# Editing a minibinder against ribosomal protein S18-alanine N-acetyltransferase

The target was ribosomal protein S18-alanine N-acetyltransferase from Rhodomicrobium.

Target sequence: MSERSDFLIGRASPEDAAAIAALHAKALPPGWPESDFAASAVEANRALLKATDRGRVCGFALFQFAADEAEVLAIAVALDAQGRGHATRLMQAAFELCRERFIACIYLEVAETNGKARGLYEKLGFRVVARRDNYYRHESSASETALVMRLDTVRSAVDPEISSP

Starting binder: SERRREALRELLELVEEEGVDPEQVLEILRDAIGAGDMSPEEQARWAFRKVLAHNPGLPADFDRERFFDLAEIIIEESR

Predicted complex (target, then binder):
């Protein structure tokens, strides 16, 4: 039996936009329009990655490049696929694309109250570098704070022997 | 200040040439100024990332360095 031959991470195309938009809306209501994902799949300053399991889209990550910086604009994993490391794998694929483009750092924003996402990002090496009070302009969220997190994309090939003795 | 007003005028002209809504940029700059833990340089770069996020078709040859310089002046003069 083939173990993981049906799980893949790769670039999304505009044809994936409906599945990604539906996934996003369920995981992070209200979600973004399908047309925004279709456009993002072909924008030169963006990369839209998908995770598929047995041909079904089960996660995505959308990020953009701005000068020597990148930003994770959205990441989600289907509710029935969460807890299996898919978000980590999507982020690691995004990090590789960033290295290929010589990106110096990656940014993201996360609600201060979202402890699960914060924990994931901290384990990936992101650090909080700022708070943005009242950033979210949702009428139902009177006091929302976003954390700005940063990961420096430094090549790490130099240090195993320094850290050894 | 006069320096801030000049920089703002120039920044809005720069983004309007590409079809970007100047009211959107003003809102983004206001939000950047409110992010107190970042340096003015970091806030200027943050502002550009948000402009690009709302305007993904901004051309690759857009003068990002001029945007950064102008936004940093506006932010520094607004603190």
């Amino acid at each position: 039996m083939s173990e993981r031959s049906d799980f893949l991470i790769g670039r999304a195309s505009p044809e994936d936009a409906a599945a990604i938009a539906a996934l996003h809306a369920k995981a992070l209501p209200p979600g973004w329009p399908e047309s925004d994902f279709a456009a993002s799949a072909v924008e030169a300053n963006r990369a839209l990655l998908k995770a598929t399991d047995r041909g079904r889209v089960c996660g995505f990550a959308l990020f953009q490049f701005a000068a020597d910086e990148a930003e994770v604009l959205a990441i989600a994993v289907a509710l029935d696929a969460q807890g299996r490391g898919h978000a980590t794998r999507l982020m690691q694929a995004a990090f590789e694309l960033c290295r290929e483009r010589f990106i110096a750092c990656i940014y993201l924003e996360v609600a201060e109250t979202n402890g699960k996402a914060r924990g994931l990002y901290e384990k990936l090496g992101f650090r909080v570098v700022a708070r943005r009070d009242n950033y979210y302009r949702h009428e139902s969220s009177a006091s929302e704070t976003a954390l700005v997190m940063r990961l420096d994309t430094v090549r790490s090939a130099v240090d195993p022997e320094i850290s050894s003795p | 200040s006069e320096r801030r007003r000049e920089a703002l005028r120039e920044l809005l002209e720069l983004v309007e040439e590409e079809g970007v809504d100047p009211e959107q940029v003003l809102e983004i700059l206001r939000d950047a100024i409110g992010a107190g833990d970042m340096s003015p340089e970091e806030q200027a770069r943050w502002a550009f990332r948000k402009v690009l996020a709302h305007n993904p078709g901004l051309p690759a040859d857009f003068d990002r360095e001029r945007f950064f310089d102008l936004a940093e002046i506006i932010i520094e003069e607004s603190r």

All structures and binding effects here are model predictions, and experiments might show otherwise.

## 1. R49V/L52H

When introduced into the binder, R49V/L52H was predicted to impair binding. In binder helix 3, R49 had formed salt bridges with target E69 and E71. Valine still touched both but could not pair with their charges. H52 kept leucine's contact with target A66 but not with Q64. The pose shifted, and backbone hydrogen bonds from binder positions 49 and 53 to target Q64 disappeared.

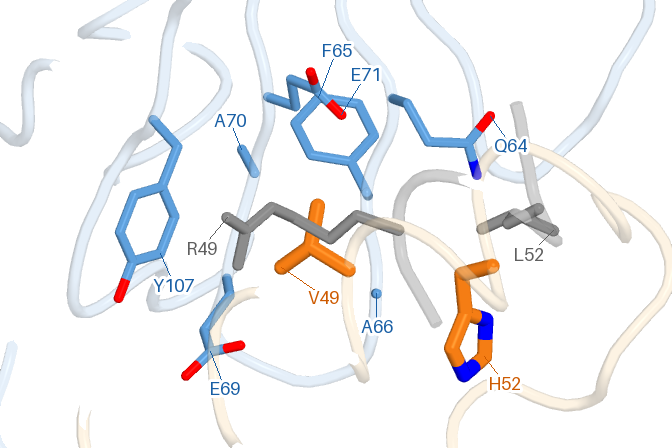
R49V/L52H near target Q64, A66, E69, E71 and Y107, with old side chains gray, new ones orange and target residues blue. Throughout, dashed lines are the polar contacts of just the one model drawn; the text counts only contacts that most of the models share.

## 2. A32L/R45F

The A32L/R45F variant was predicted to bind far more weakly than the best design so far. No reliable pose emerged. Binder A32, in helix 2, had only grazed target R132, whereas R45, in helix 3, had formed salt bridges with target D68 and E69. Placing an uncharged ring beside those carboxylates was the likelier cause, though the edits were not separated.

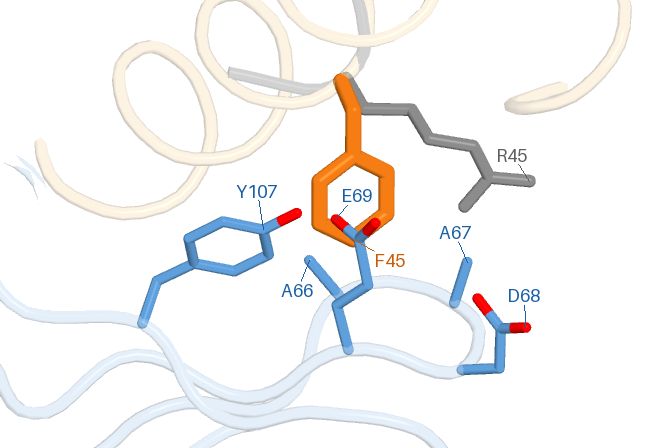
R45F, overlaid on the earlier pose, near target A66, D68 and E69.

## 3. D37E/W46F

D37E/W46F improved predicted affinity, and this variant became the best design so far. In a binder loop, E37 reproduced aspartate's contact with target A130 and its hydrogen bond to the R131 backbone. In helix 3, F46 stayed against target R132 but gave up tryptophan's hydrogen bond to E109 and contact with Y135. These contacts did not explain the gain.

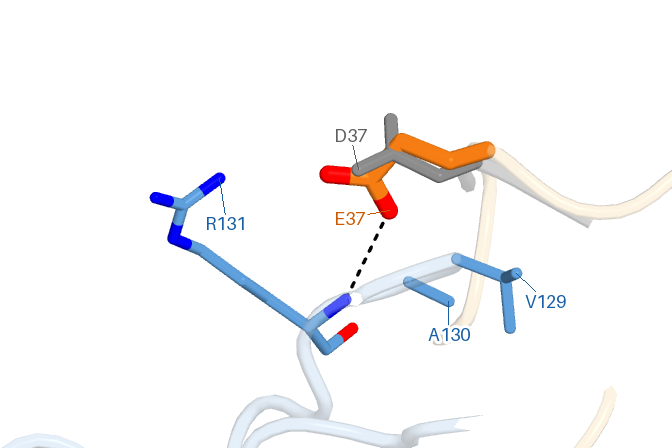
D37E beside target V129, A130 and R131.

## 4. F48E/R49W

As a result of F48E/R49W, much of the predicted affinity was lost. The binder no longer had a dependable placement. Its F48 had rested on target A66, a small nonpolar surface probably ill suited to glutamate. Tryptophan at binder position 49 added bulk and removed the charge that had paired with target E69 and E71.

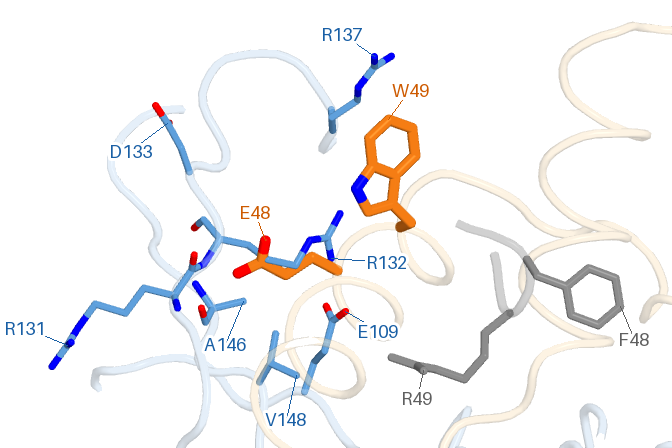
F48E/R49W, overlaid on the earlier pose, with target E109, R131, R132 and V148.

## 5. E37S/L52Y

With E37S/L52Y applied, predicted binding fell sharply. Binder S37 kept the hydrogen bond to the target R131 backbone but no longer lay against A130. Binder L52 had touched target N45, Q64 and A66, while tyrosine retained only A66. Binder R49 and A53 also lost their backbone hydrogen bonds to target Q64, suggesting that the ring unseated this stretch of helix.

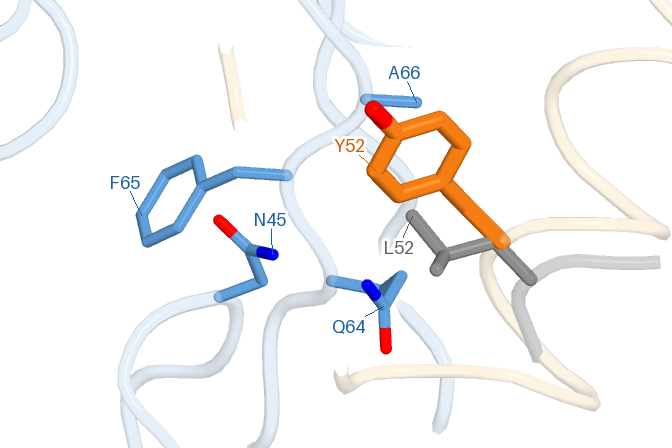
L52Y beside target N45, Q64, F65 and A66.

## 6. D31F/A35Y/A53E

Introducing D31F/A35Y/A53E impaired predicted binding. In binder helix 2, F31 traded a salt bridge with target R132 for packing against it, while binder F46 lost its own contact with that arginine. Y35, in the binder loop, spread across target A130, R131, R132 and V148. Binder E53 kept alanine's backbone hydrogen bonds to target R46 and Q64 and reached L73, but brought a negative charge close to target E71. Repulsion and the lost salt bridge may have outweighed the added packing.

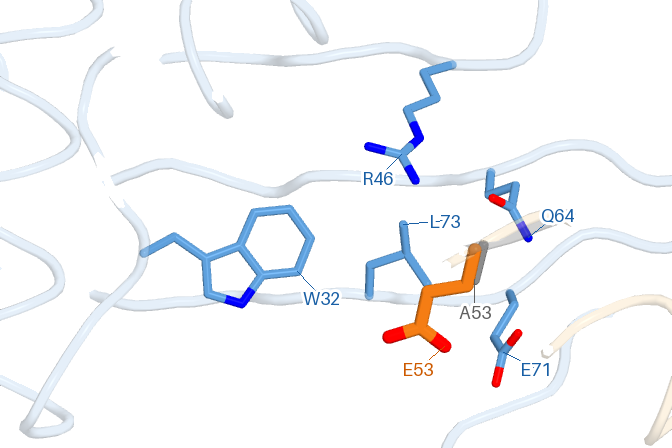
A53E among target W32, R46, Q64, E71 and L73.

## 7. G36E/F46Y/R66E

The G36E/F46Y/R66E variant was computed to bind more strongly than the best design so far, and replaced it. Binder Y46 kept the ring against target R132 and added a hydrogen bond to it, plausibly through the new hydroxyl. Binder positions 36 and 66 made no lasting target contact before or after, and E37 lost its hydrogen bond to the target R131 backbone. Tyrosine offered the most direct explanation, but its effect was not isolated.

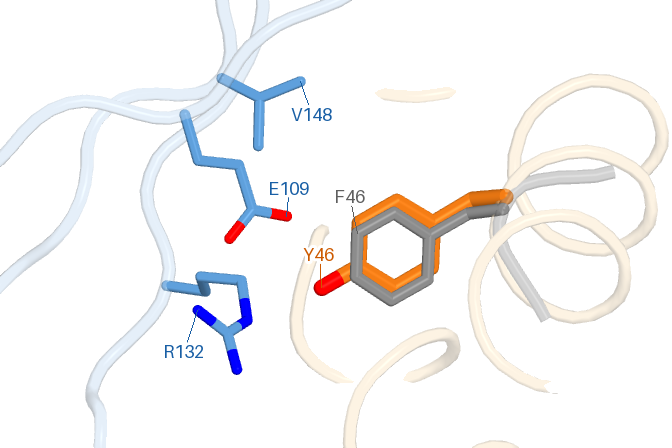
F46Y near target E109, R132 and V148.

## 8. R45M/R49K

R45M/R49K greatly weakened predicted affinity. No trustworthy pose was found. Methionine at binder position 45 could not replace the salt bridges to target D68 and E69. Lysine preserved the charge at position 49, but its shorter side chain may have spanned target E69 and E71 less well than arginine's broad guanidinium group.

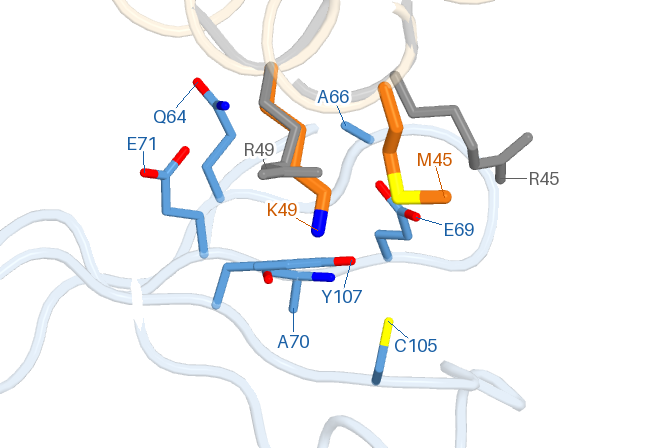
R45M/R49K, overlaid on the earlier pose, near target Q64, E69, E71 and Y107.

## 9. F48I/R49M/P56H

F48I/R49M/P56H brought a large loss of predicted affinity. The binder's position became uncertain. The edits replaced its ring on target A66, its arginine at target E69 and E71, and its loop proline against target R46. Methionine offered length without charge, so the missing salt bridges were a plausible contributor.

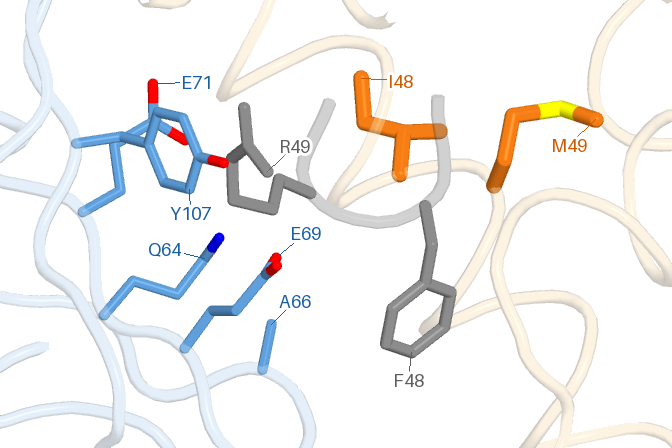
F48I/R49M, overlaid on the earlier pose, near target A66, E69, E71 and Y107.

## 10. R45E/P56L

Applying R45E/P56L sent predicted binding steeply down. This variant also lacked a credible pose. Reversing the charge at binder position 45 probably turned attraction to target D68 and E69 into repulsion. Leucine may also have loosened the binder loop where proline had met target R46.

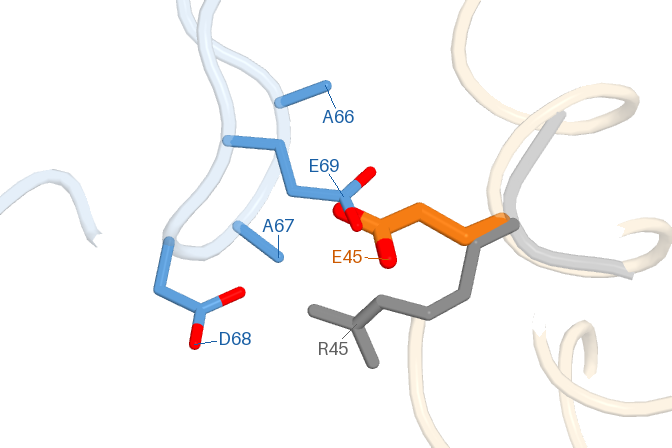
R45E, overlaid on the earlier pose, near target A66, A67, D68 and E69.

## 11. E27D/E42D/Y46N

Once introduced, E27D/E42D/Y46N severely impaired predicted binding. No pose could be assigned with confidence. Binder E27 had hydrogen-bonded to target Y136, binder E42 had formed a salt bridge with target R150, and binder Y46 had engaged target R132. Each replacement stayed polar but was shorter, so insufficient reach was a possible explanation.

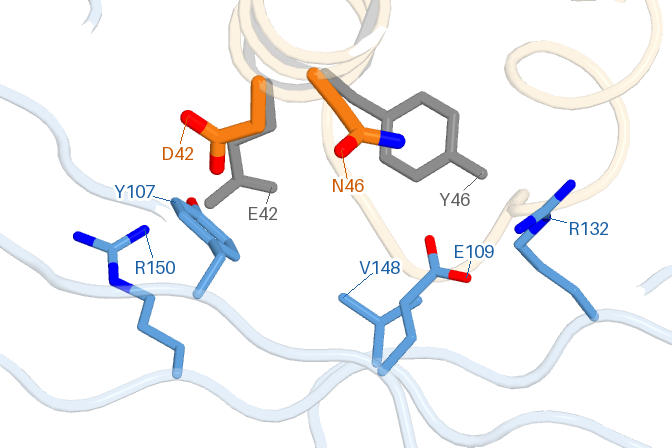
E42D/Y46N near target Y107, E109, R132 and R150.

## 12. D31L/L52Y

The D31L/L52Y variant was expected to bind much more weakly than the best design so far. Binder L31 only brushed target R132, where aspartate had formed a salt bridge. Binder Y52 touched target N45, Q64 and A66, and new contacts appeared elsewhere, including a hydrogen bond from binder Y46 to target E109. Yet binder R49 and A53 again lost their backbone hydrogen bonds to target Q64, strengthening the inference that tyrosine disturbed the helix's seating.

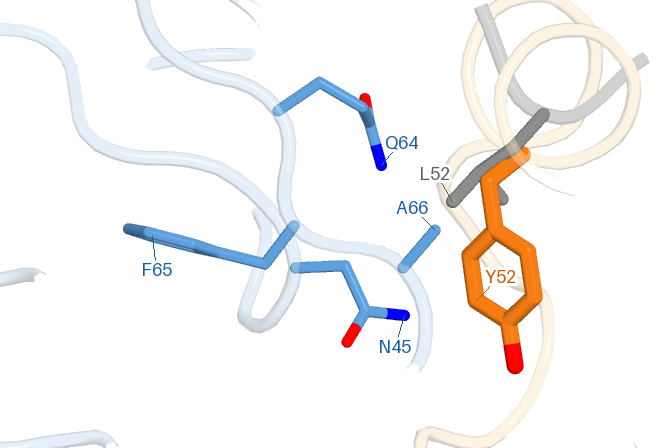
L52Y with target N45, Q64, F65 and A66.

## 13. E27R/A35L

E27R/A35L raised predicted affinity, making this variant the best design so far. Binder A35 had scarcely reached target A130 and R131, whereas leucine settled against A130 and R132. Binder R27 gave up glutamate's interaction with target Y136 and found no stable partner, while binder Y46 gained a hydrogen bond to target E109. Fuller packing at position 35 may have helped, although tyrosine had also added packing there in a variant that fared worse.

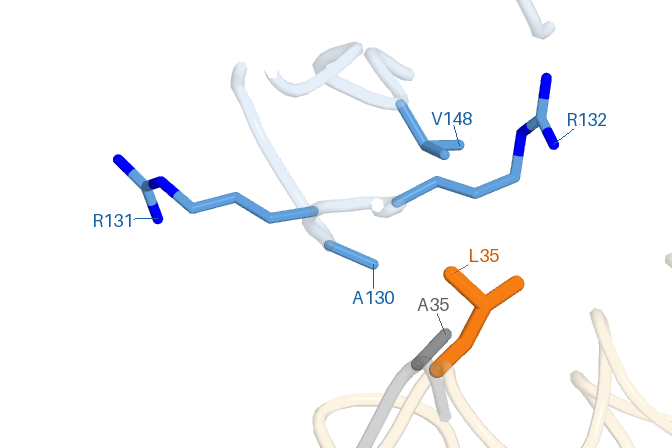
A35L beside target A130, R131, R132 and V148.

## 14. R45H/L52T

As a result of R45H/L52T, predicted affinity declined. Binder H45 hydrogen-bonded to target E69 but lacked arginine's salt bridges to D68 and E69. Binder T52 stayed on target A66 and exchanged packing against Q64 for a backbone hydrogen bond to it. However, binder R49 and A53 lost their own bonds to that glutamine, and R49 lost its salt bridge to target E71. The new hydrogen bonds apparently did not compensate.

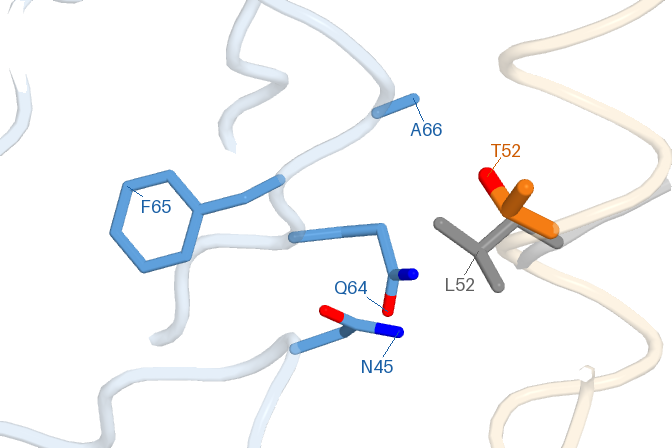
L52T near target N45, Q64, F65 and A66.

## 15. D31Q/E37D/R45W

With D31Q/E37D/R45W applied, predicted binding dropped markedly. No convincing pose remained. Binder D31 had by then made only marginal contact with target R132, and aspartate at position 37 had been tolerated in the starting design. Suspicion therefore fell mainly on binder W45, a bulky neutral replacement for the arginine that had paired with target D68 and E69.

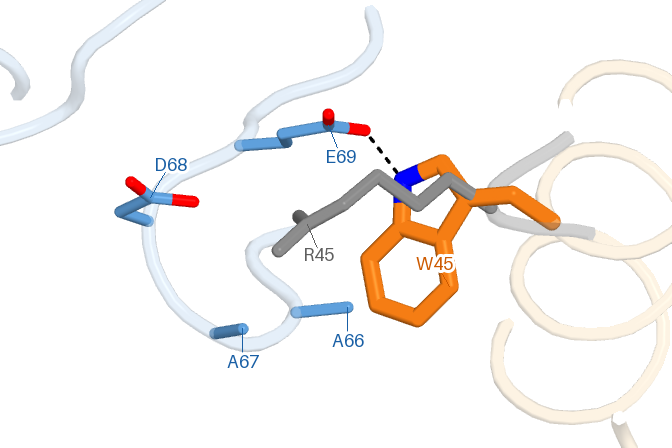
R45W, overlaid on the earlier pose, near target A66, A67, D68 and E69.

## What the predictions favored

The best design overall came from variant 13 and carried E27R/A35L/G36E/D37E/W46Y/R66E relative to the start. It was predicted to bind far better than the starting binder, with a confidently modelled interface.

Final binder: SERRREALRELLELVEEEGVDPEQVLRILRDAIGLEEMSPEEQARYAFRKVLAHNPGLPADFDREEFFDLAEIIIEESR

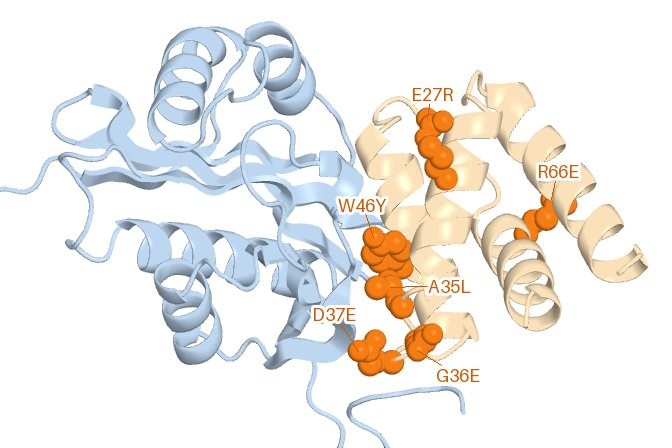
The final complex, with the target pale blue, the binder pale orange and side chains that differ from the start as orange spheres.

The predictions favored a binder whose helix 3 matched the target's acidic patch: R45 against target D68 and E69, R49 against E69 and E71, and K50 against E71 and E109. Every variant replacing either arginine fared worse, though each also carried other edits. On the same helix, binder E42 supplied a long acidic side chain for target R150, and Y46 offered a ring able to hydrogen-bond to target E109 and R132.

Nonpolar side chains suited the neighboring surfaces: binder F48 on target A66, L52 on Q64 and A66, and P56 on E43 and R46. Small A53 made backbone hydrogen bonds to target R46 and Q64, while binder loop residues L35, E37 and M38 covered target A130.

The predictions argued against removing or reversing the positive charges at binder positions 45 and 49, placing an acid at 53, shortening 42 and 46 together, or exchanging L52 for a ring or a small polar side chain. Added contacts did not rescue variants that lost the backbone hydrogen bonds to target Q64.